# Sequence changes in a minibinder against a type-4 uracil-DNA glycosylase

The starting design was a helical minibinder of 63 residues with no reliably predicted position on its target, a type-4 uracil-DNA glycosylase from candidate-phyla bacteria. All structures and outcomes here came from structure prediction, and real binding may differ.

Target: MDKKKFLDDIGKRVHNCKRCLLYKTATHGVPGEGDPNSAIMFVGEAPGRVEDETGRPFVGRAGMLLNKLLESINLSRESVFITSVVKHRPPKNRPPKPQEVKACSFWLTQQLSIIKPKLICTLGNFGLHYFLPKEKISKIHGTMKKITIDKKTFMIFPLYHPAAGLRSTRNKITLQEDFQKLKLEIKKYDVI

Starting design: DEEEFRERFDRLLFIAVSEFFDNGSIEGARELLEEMNKHRSNEFAKQPGIDLEELIALMERSR

Here is the predicted structure of the unmutated complex.
Amino acid sequence: MDKKKFLDDIGKRVHNCKRCLLYKTATHGVPGEGDPNSAIMFVGEAPGRVEDETGRPFVGRAGMLLNKLLESINLSRESVFITSVVKHRPPKNRPPKPQEVKACSFWLTQQLSIIKPKLICTLGNFGLHYFLPKEKISKIHGTMKKITIDKKTFMIFPLYHPAAGLRSTRNKITLQEDFQKLKLEIKKYDVI
Amino acid sequence: DEEEFRERFDRLLFIAVSEFFDNGSIEGARELLEEMNKHRSNEFAKQPGIDLEELIALMERSR
């Protein structure tokens, strides 16, 4: 089966999606990008300004930090899959509303079922709470968790959002340390 | 919690698309989607942006 063709068609449909009202204020849908066969998927919150302008995930300042963090553990954007829970930019970068998350989950559900990553790295509270809604990021960041969807187990590795590292040296150090832990967990569980 | 996750996550959509990619069966995926509608009151089929026939056509193009 051709995963790339299916994911490309999802991308086109995301661009034209009207399942919630965000399309009215967004410039582009941002479906995600990366390796269709990736063992690792990164899931953030929603597109920001630069992502909205380009249609690409994590390409602003936070995205540049994410690239450096990936490089520090010998990964690249092209070797993983990067997306967000919500595929259109909320006005003024406000957090997505629950109904927007619910409507847009239609796309993430299909991406998860196609890619079937062994490991999902969540970026920030929204990505985390999509999968583990009762957990606190401050208590579980940098640790491996597991969820089960229809008898299939997925590993979850919660991370602070890279934007937190742009404003605080402490948070940037925490992200760097958590990425080194991620590297060890990838090896331990033979994720790649 | 897991209850909120399950409310947002369409389990039957996940299974149907997984059936196509795991077993290569468009007919198997269609059967699951049709059973989903019978069991789940057509919420999937009523969602804007794609319907059952459009999803099946996508699977056929992705073979």

Each variant changed the binder and was compared with the working design, the best up to that point.

## V17L, D22E and G24Y

These changes lengthened V17 and D22 in helix 1 and put a ring on loop residue G24, none of which had defined contacts. The variant scored below the starting design. Its placement remained uncertain, leaving no contacts to explain why.

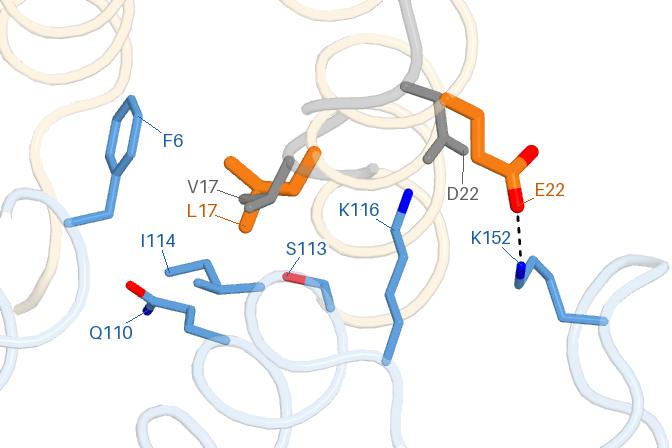
V17L and D22E near target Q110, S113, I114, K116 and K152, with old side chains gray, new ones orange and target residues blue. Dashes in these pictures mark polar contacts in a single prediction; the text follows the consensus of the predictions, so the two can differ.

## V17Y, G24M and Q47W

Bulkier side chains replaced V17, G24 and helix 3 residue Q47, all without known partners. This variant scored below the starting design too. The added hydrophobic surface did not settle the binder on a site.

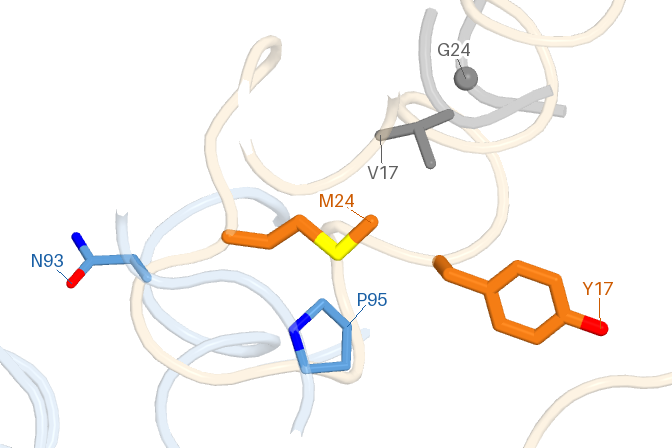
V17Y and G24M near target N93 and P95, with the old binder laid onto the new pose.

## F5M and F20K

Two helix 1 rings without assigned contacts gave way to flexible side chains. The result scored below the starting design. Its position was still unresolved, and the cause was unclear.

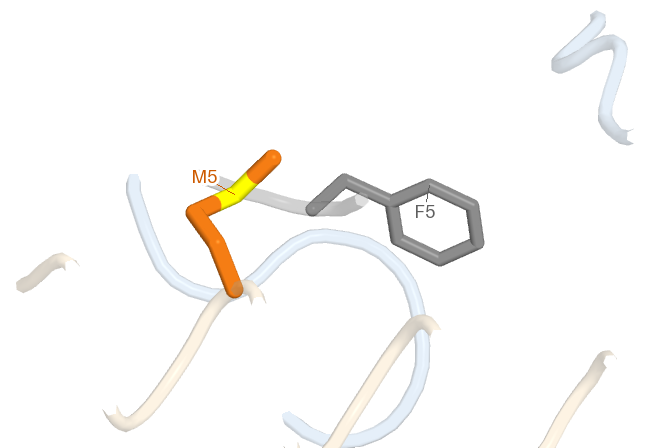
F5M, with the old binder laid onto the new pose and no target residue close enough to draw.

## D51H and S62E

In helix 3, D51 lost its negative charge and S62 gained one; neither had established contacts. The variant scored above the starting design and became the working design. The binder now had a defined position, with H51 against target F106 and W107. E62 lay along target K5 and F6 and formed a salt bridge with that lysine. Aromatic packing and charge pairing may both have helped anchor the helix.

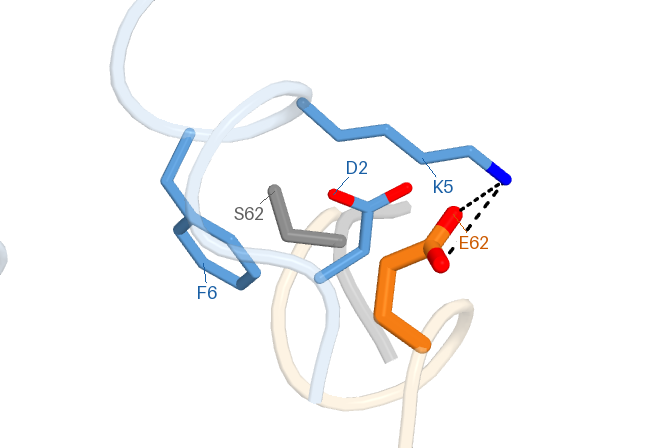
S62E beside target D2, K5 and F6.

## F9I and V17I

In helix 1, F9 had rested on target F106 and V17 on target S113. With isoleucine at both, the variant scored far above the working design and replaced it. I9 only grazed target F106, while I17 reached target Q110, S113 and I114, plausibly filling that space better. Binder D10 gained a hydrogen bond to target S105 and contact with target T109, and Q47 met target R19, although R11 lost its salt bridge to target D150.

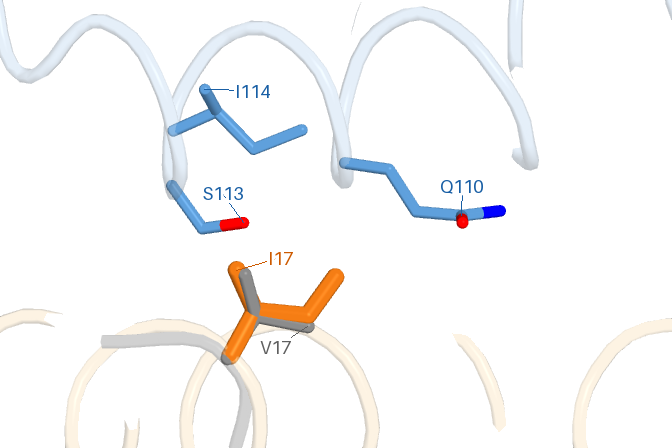
V17I beside target Q110, S113 and I114.

## F21M and P48D

F21 in helix 1 had covered target M1, K3, F6 and I114, and P48 in helix 3 had touched target F106. The variant scored level with the working design and was not kept. M21 retained all but target K3, and D48 added a salt bridge to target R19. Lost contacts at binder D10 and Q47 may have offset that bridge.

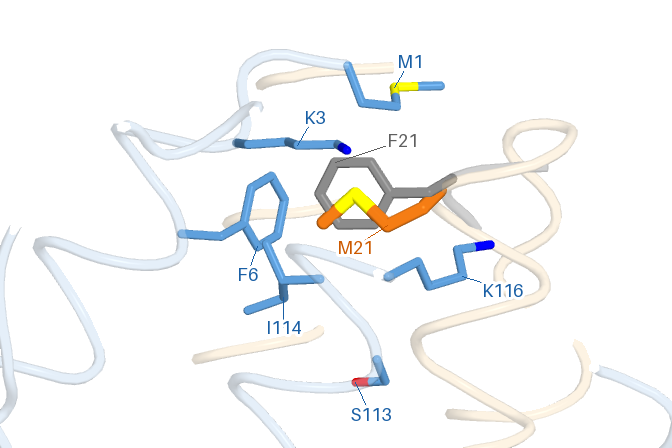
F21M among target M1, K3, F6 and I114.

## D10N and I17L

D10 had hydrogen-bonded to target S105 and touched target T109, while I17 had met target Q110, S113 and I114. The pair scored far below the working design. Both new residues kept those partners, so the contacts did not explain the drop.

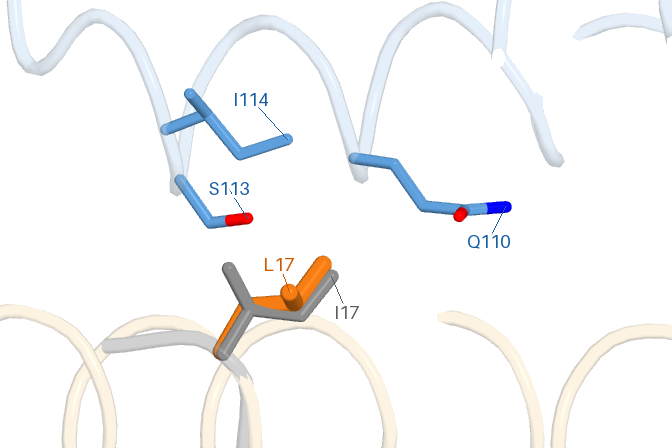
I17L beside target Q110, S113 and I114.

## D10K, F21M and F44Q

This variant reversed the charge of D10, beside target S105, and replaced F21, on the hydrophobic patch around target F6. It also made F44 polar, a helix 3 residue without steady target contact. It scored far below the working design. The binder could no longer be placed reliably, and no single change could be blamed.

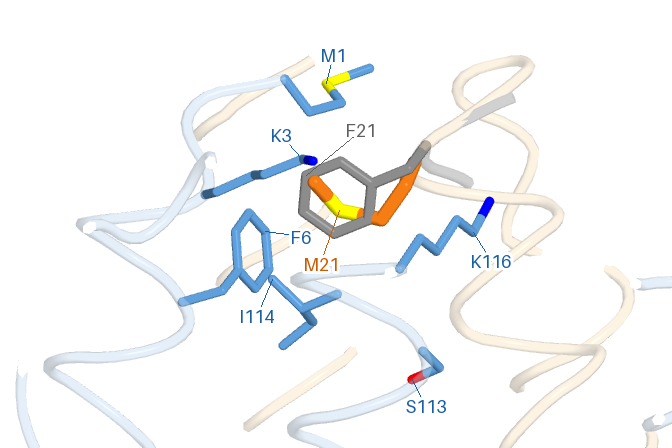
F21M near target M1, K3, F6 and I114.

## I17Q and F20Y

Polar groups were introduced at I17, against target Q110, S113 and I114, and at F20, against target M1 and F6. The variant scored far below the working design. Y20 kept its partners, and Q17 hydrogen-bonded to target Q110 and S113, perhaps a poor exchange for nonpolar packing. Binder D10 shifted toward target R19 and F106, and P48 lost contact with target F106.

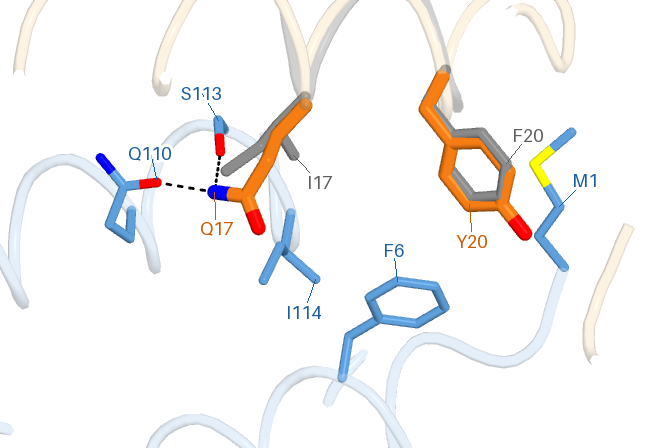
I17Q and F20Y near target M1, F6, Q110, S113 and I114.

## I15V, F21M and I50D

I15 in helix 1 had touched target D150, F21 had covered target M1, K3, F6 and I114, and I50 in helix 3 had no steady partner. Together the changes scored above the working design and were carried forward. V15 kept its contact, M21 gave up target K3, and D50 made no lasting contact. Binder H51 lost a hydrogen bond to target R13, and D10 eased off target T109. The contacts did not account for the gain.

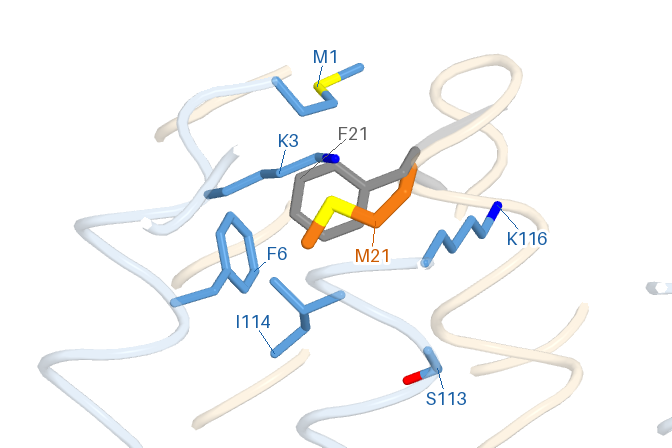
F21M beside target M1, K3, F6 and I114.

## F44Q and P48D

F44 had lacked a steady target partner, whereas P48 had leaned on target F106. This combination scored below the working design. Q44 touched target R19 and D48 formed a salt bridge with it, but binder Q47 lost its hydrogen bond and packing there. The new residues may simply have displaced a useful interaction.

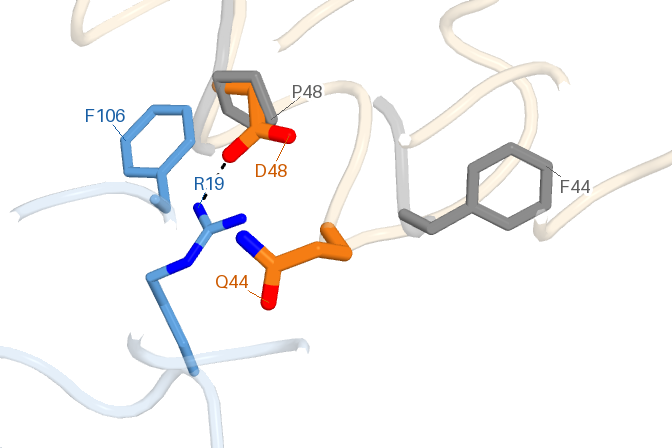
P48D and F44Q near target R19 and F106.

## D10K and L55M

By now D10 only brushed target S105, F106 and T109, while L55 in helix 3 rested on target F6. The variant scored below the working design. K10 hydrogen-bonded to target S105 and lay against target F106, M55 stayed on target F6, and binder H51 regained its bond to target R13. Nothing in these contacts explained the decline.

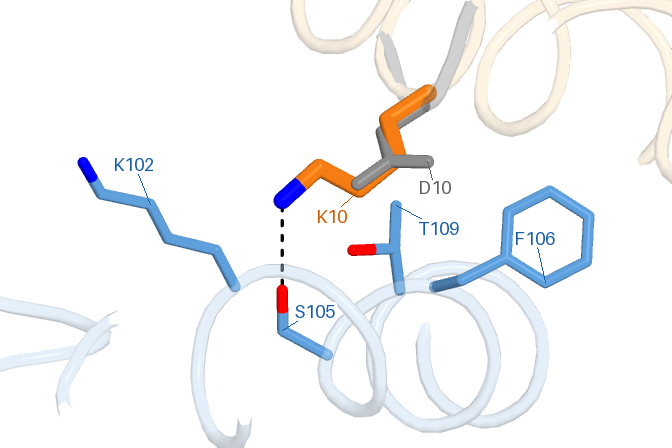
D10K beside target K102, S105, F106 and T109.

## E3R, Q47N and L58Y

E3 in helix 1 had formed a salt bridge with target K102, Q47 had hydrogen-bonded to target R19, and L58 in helix 3 had touched target F6 and D9. Changing all three scored far below the working design. The binder lost its defined position. Repulsion between R3 and target K102, the shorter reach of N47 and crowding by Y58 were all possible causes.

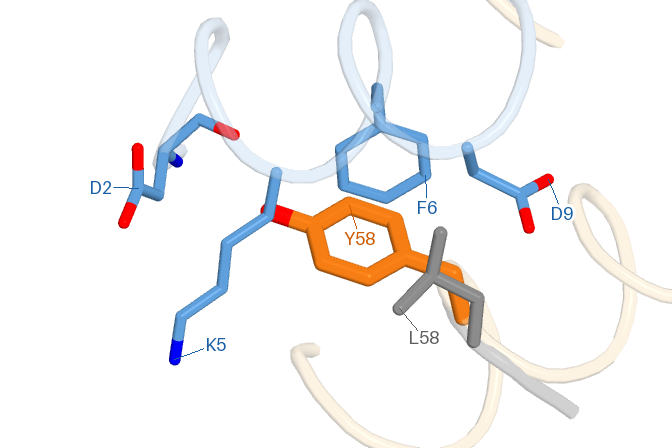
L58Y near target D2, K5, F6 and D9, with the variant laid onto the earlier design's pose.

## V15S, I17Y and F20L

Along helix 1, V15 had met target D150, I17 target Q110 and S113, and F20 target M1 and F6. The variant scored far below the working design. No dependable placement remained, possibly because the changes reshaped much of the helix's nonpolar binding face at once.

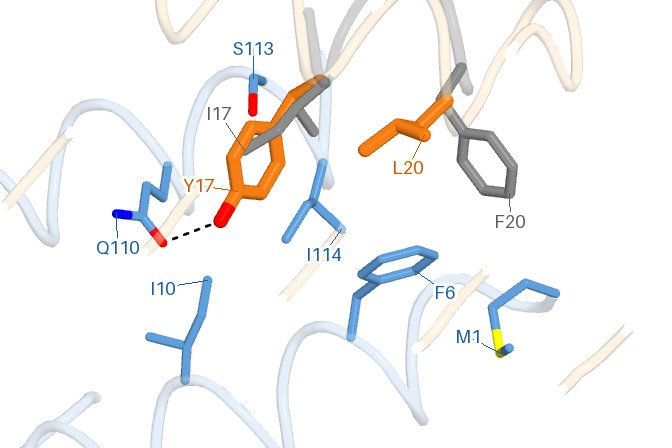
I17Y and F20L near target M1, F6, I10, Q110, S113 and I114.

## F44Q and R61E

Neither F44 nor R61, both in helix 3, had touched the target consistently. The variant scored below the working design. This was despite a salt bridge from E61 to target K5, which binder L58 now also touched. Every variant with F44Q had fared poorly, suggesting that the ring supported the binder's own fold, though the change was never tested alone.

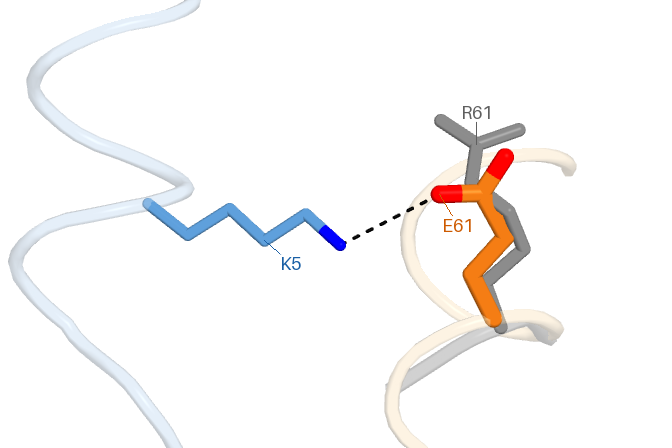
R61E beside target K5.

## E3D and L58M

This variant shortened E3, the partner of target K102, and substituted a flexible side chain for L58, against target F6 and D9. It scored far below the working design. D3 kept the salt bridge and M58 added target K5 to its contacts, leaving the loss unexplained.

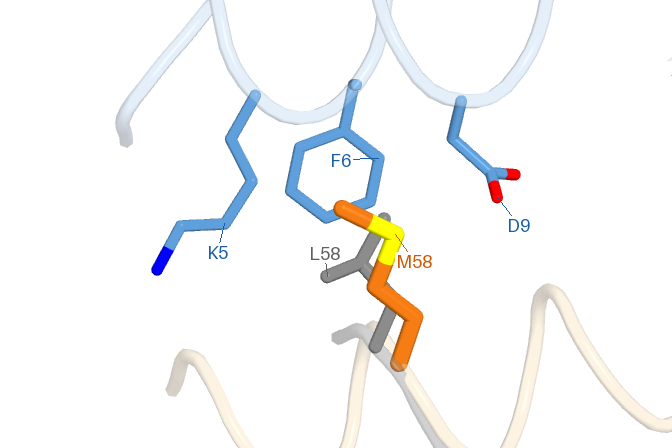
L58M beside target K5, F6 and D9.

## D10K, G49A and L55M

D10 had grazed target S105, F106 and T109, G49 in helix 3 had no steady partner, and L55 had rested on target F6. The variant scored above the working design and took its place. K10 again engaged target S105 and F106, while M55 lightly touched target F6, D9, I10 and Q110. Only G49A separated this variant from the earlier D10K and L55M pair. A49 made no steady target contact, so it probably helped by stabilizing the helix, as alanine often does relative to glycine.

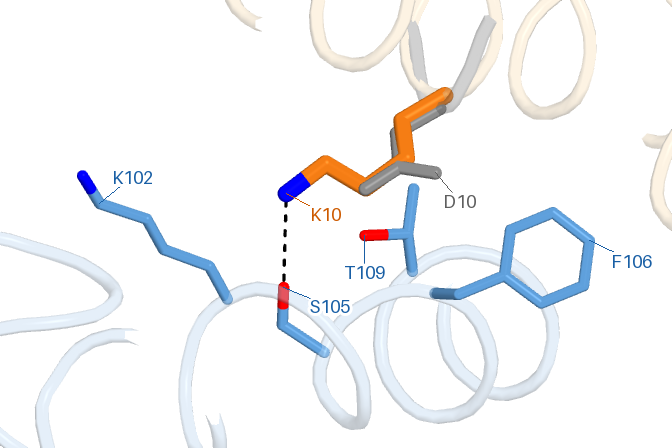
D10K near target K102, S105, F106 and T109.

## E3W, L13F and G24Y

Aromatic residues replaced E3, paired with target K102, L13, against target F106, and G24, just within reach of target M1. The variant scored far below the working design. W3 lay against target K102 without a salt bridge, F13 extended to target Q110, and Y24 met target M1. The added bulk apparently did not make up for the lost charge pair and may have disturbed the fit, as binder L58 left target D9.

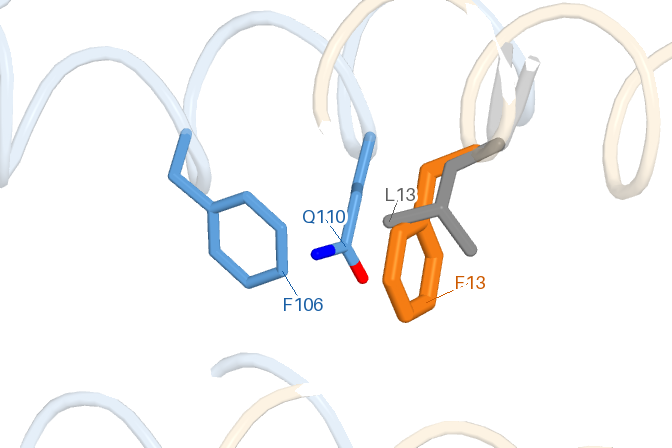
L13F beside target F106 and Q110.

## The final design and the target's preferences

The best design carried F9I, D10K, I15V, V17I, F21M, G49A, I50D, D51H, L55M and S62E. It scored far above the start, with a confidently predicted interface.

Final design: DEEEFRERIKRLLFVAISEFMDNGSIEGARELLEEMNKHRSNEFAKQPADHLEEMIALMERER

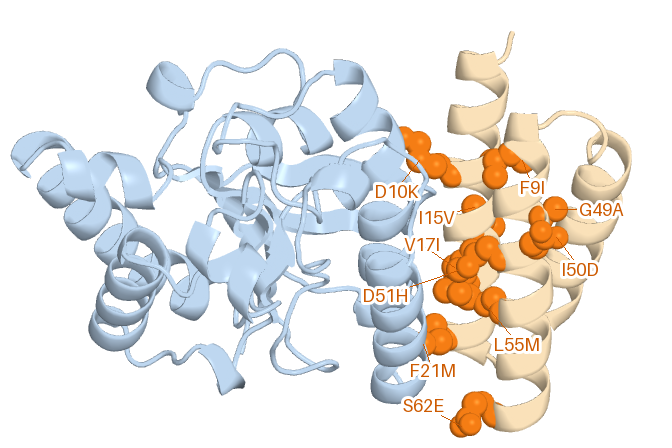
The final complex, with the target pale blue, the binder pale orange and side chains that differ from the start as orange spheres.

The predictions favored binder helices 1 and 3 lying across the target helices that carry F6 and F106. Hydrophobic side chains formed the center: binder F20, M21, L58 and M59 around target F6, and L13 and P48 on target F106. Binder F14, never varied, sat among target T109, L112, S113, I149 and F154. Isoleucine appeared best at binder position 17, and H51 combined packing on target F106 and W107 with a hydrogen bond to target Q110.

At the rim, the predictions favored acids facing the target's basic residues: binder E3 with target K102, D22 with target K116 and K152, E54 with target R13, and E62 with target K5. Binder K10 and Q47 supplied hydrogen bonds to target S105 and R19, and alanine was preferred to glycine at position 49.

The predictions disfavored variants that replaced binder E3, I17, F20, F44 or L58, or put bulky residues at G24, although each of these changes came with others. Extra contacts or salt bridges alone were an unreliable guide to a better predicted fit.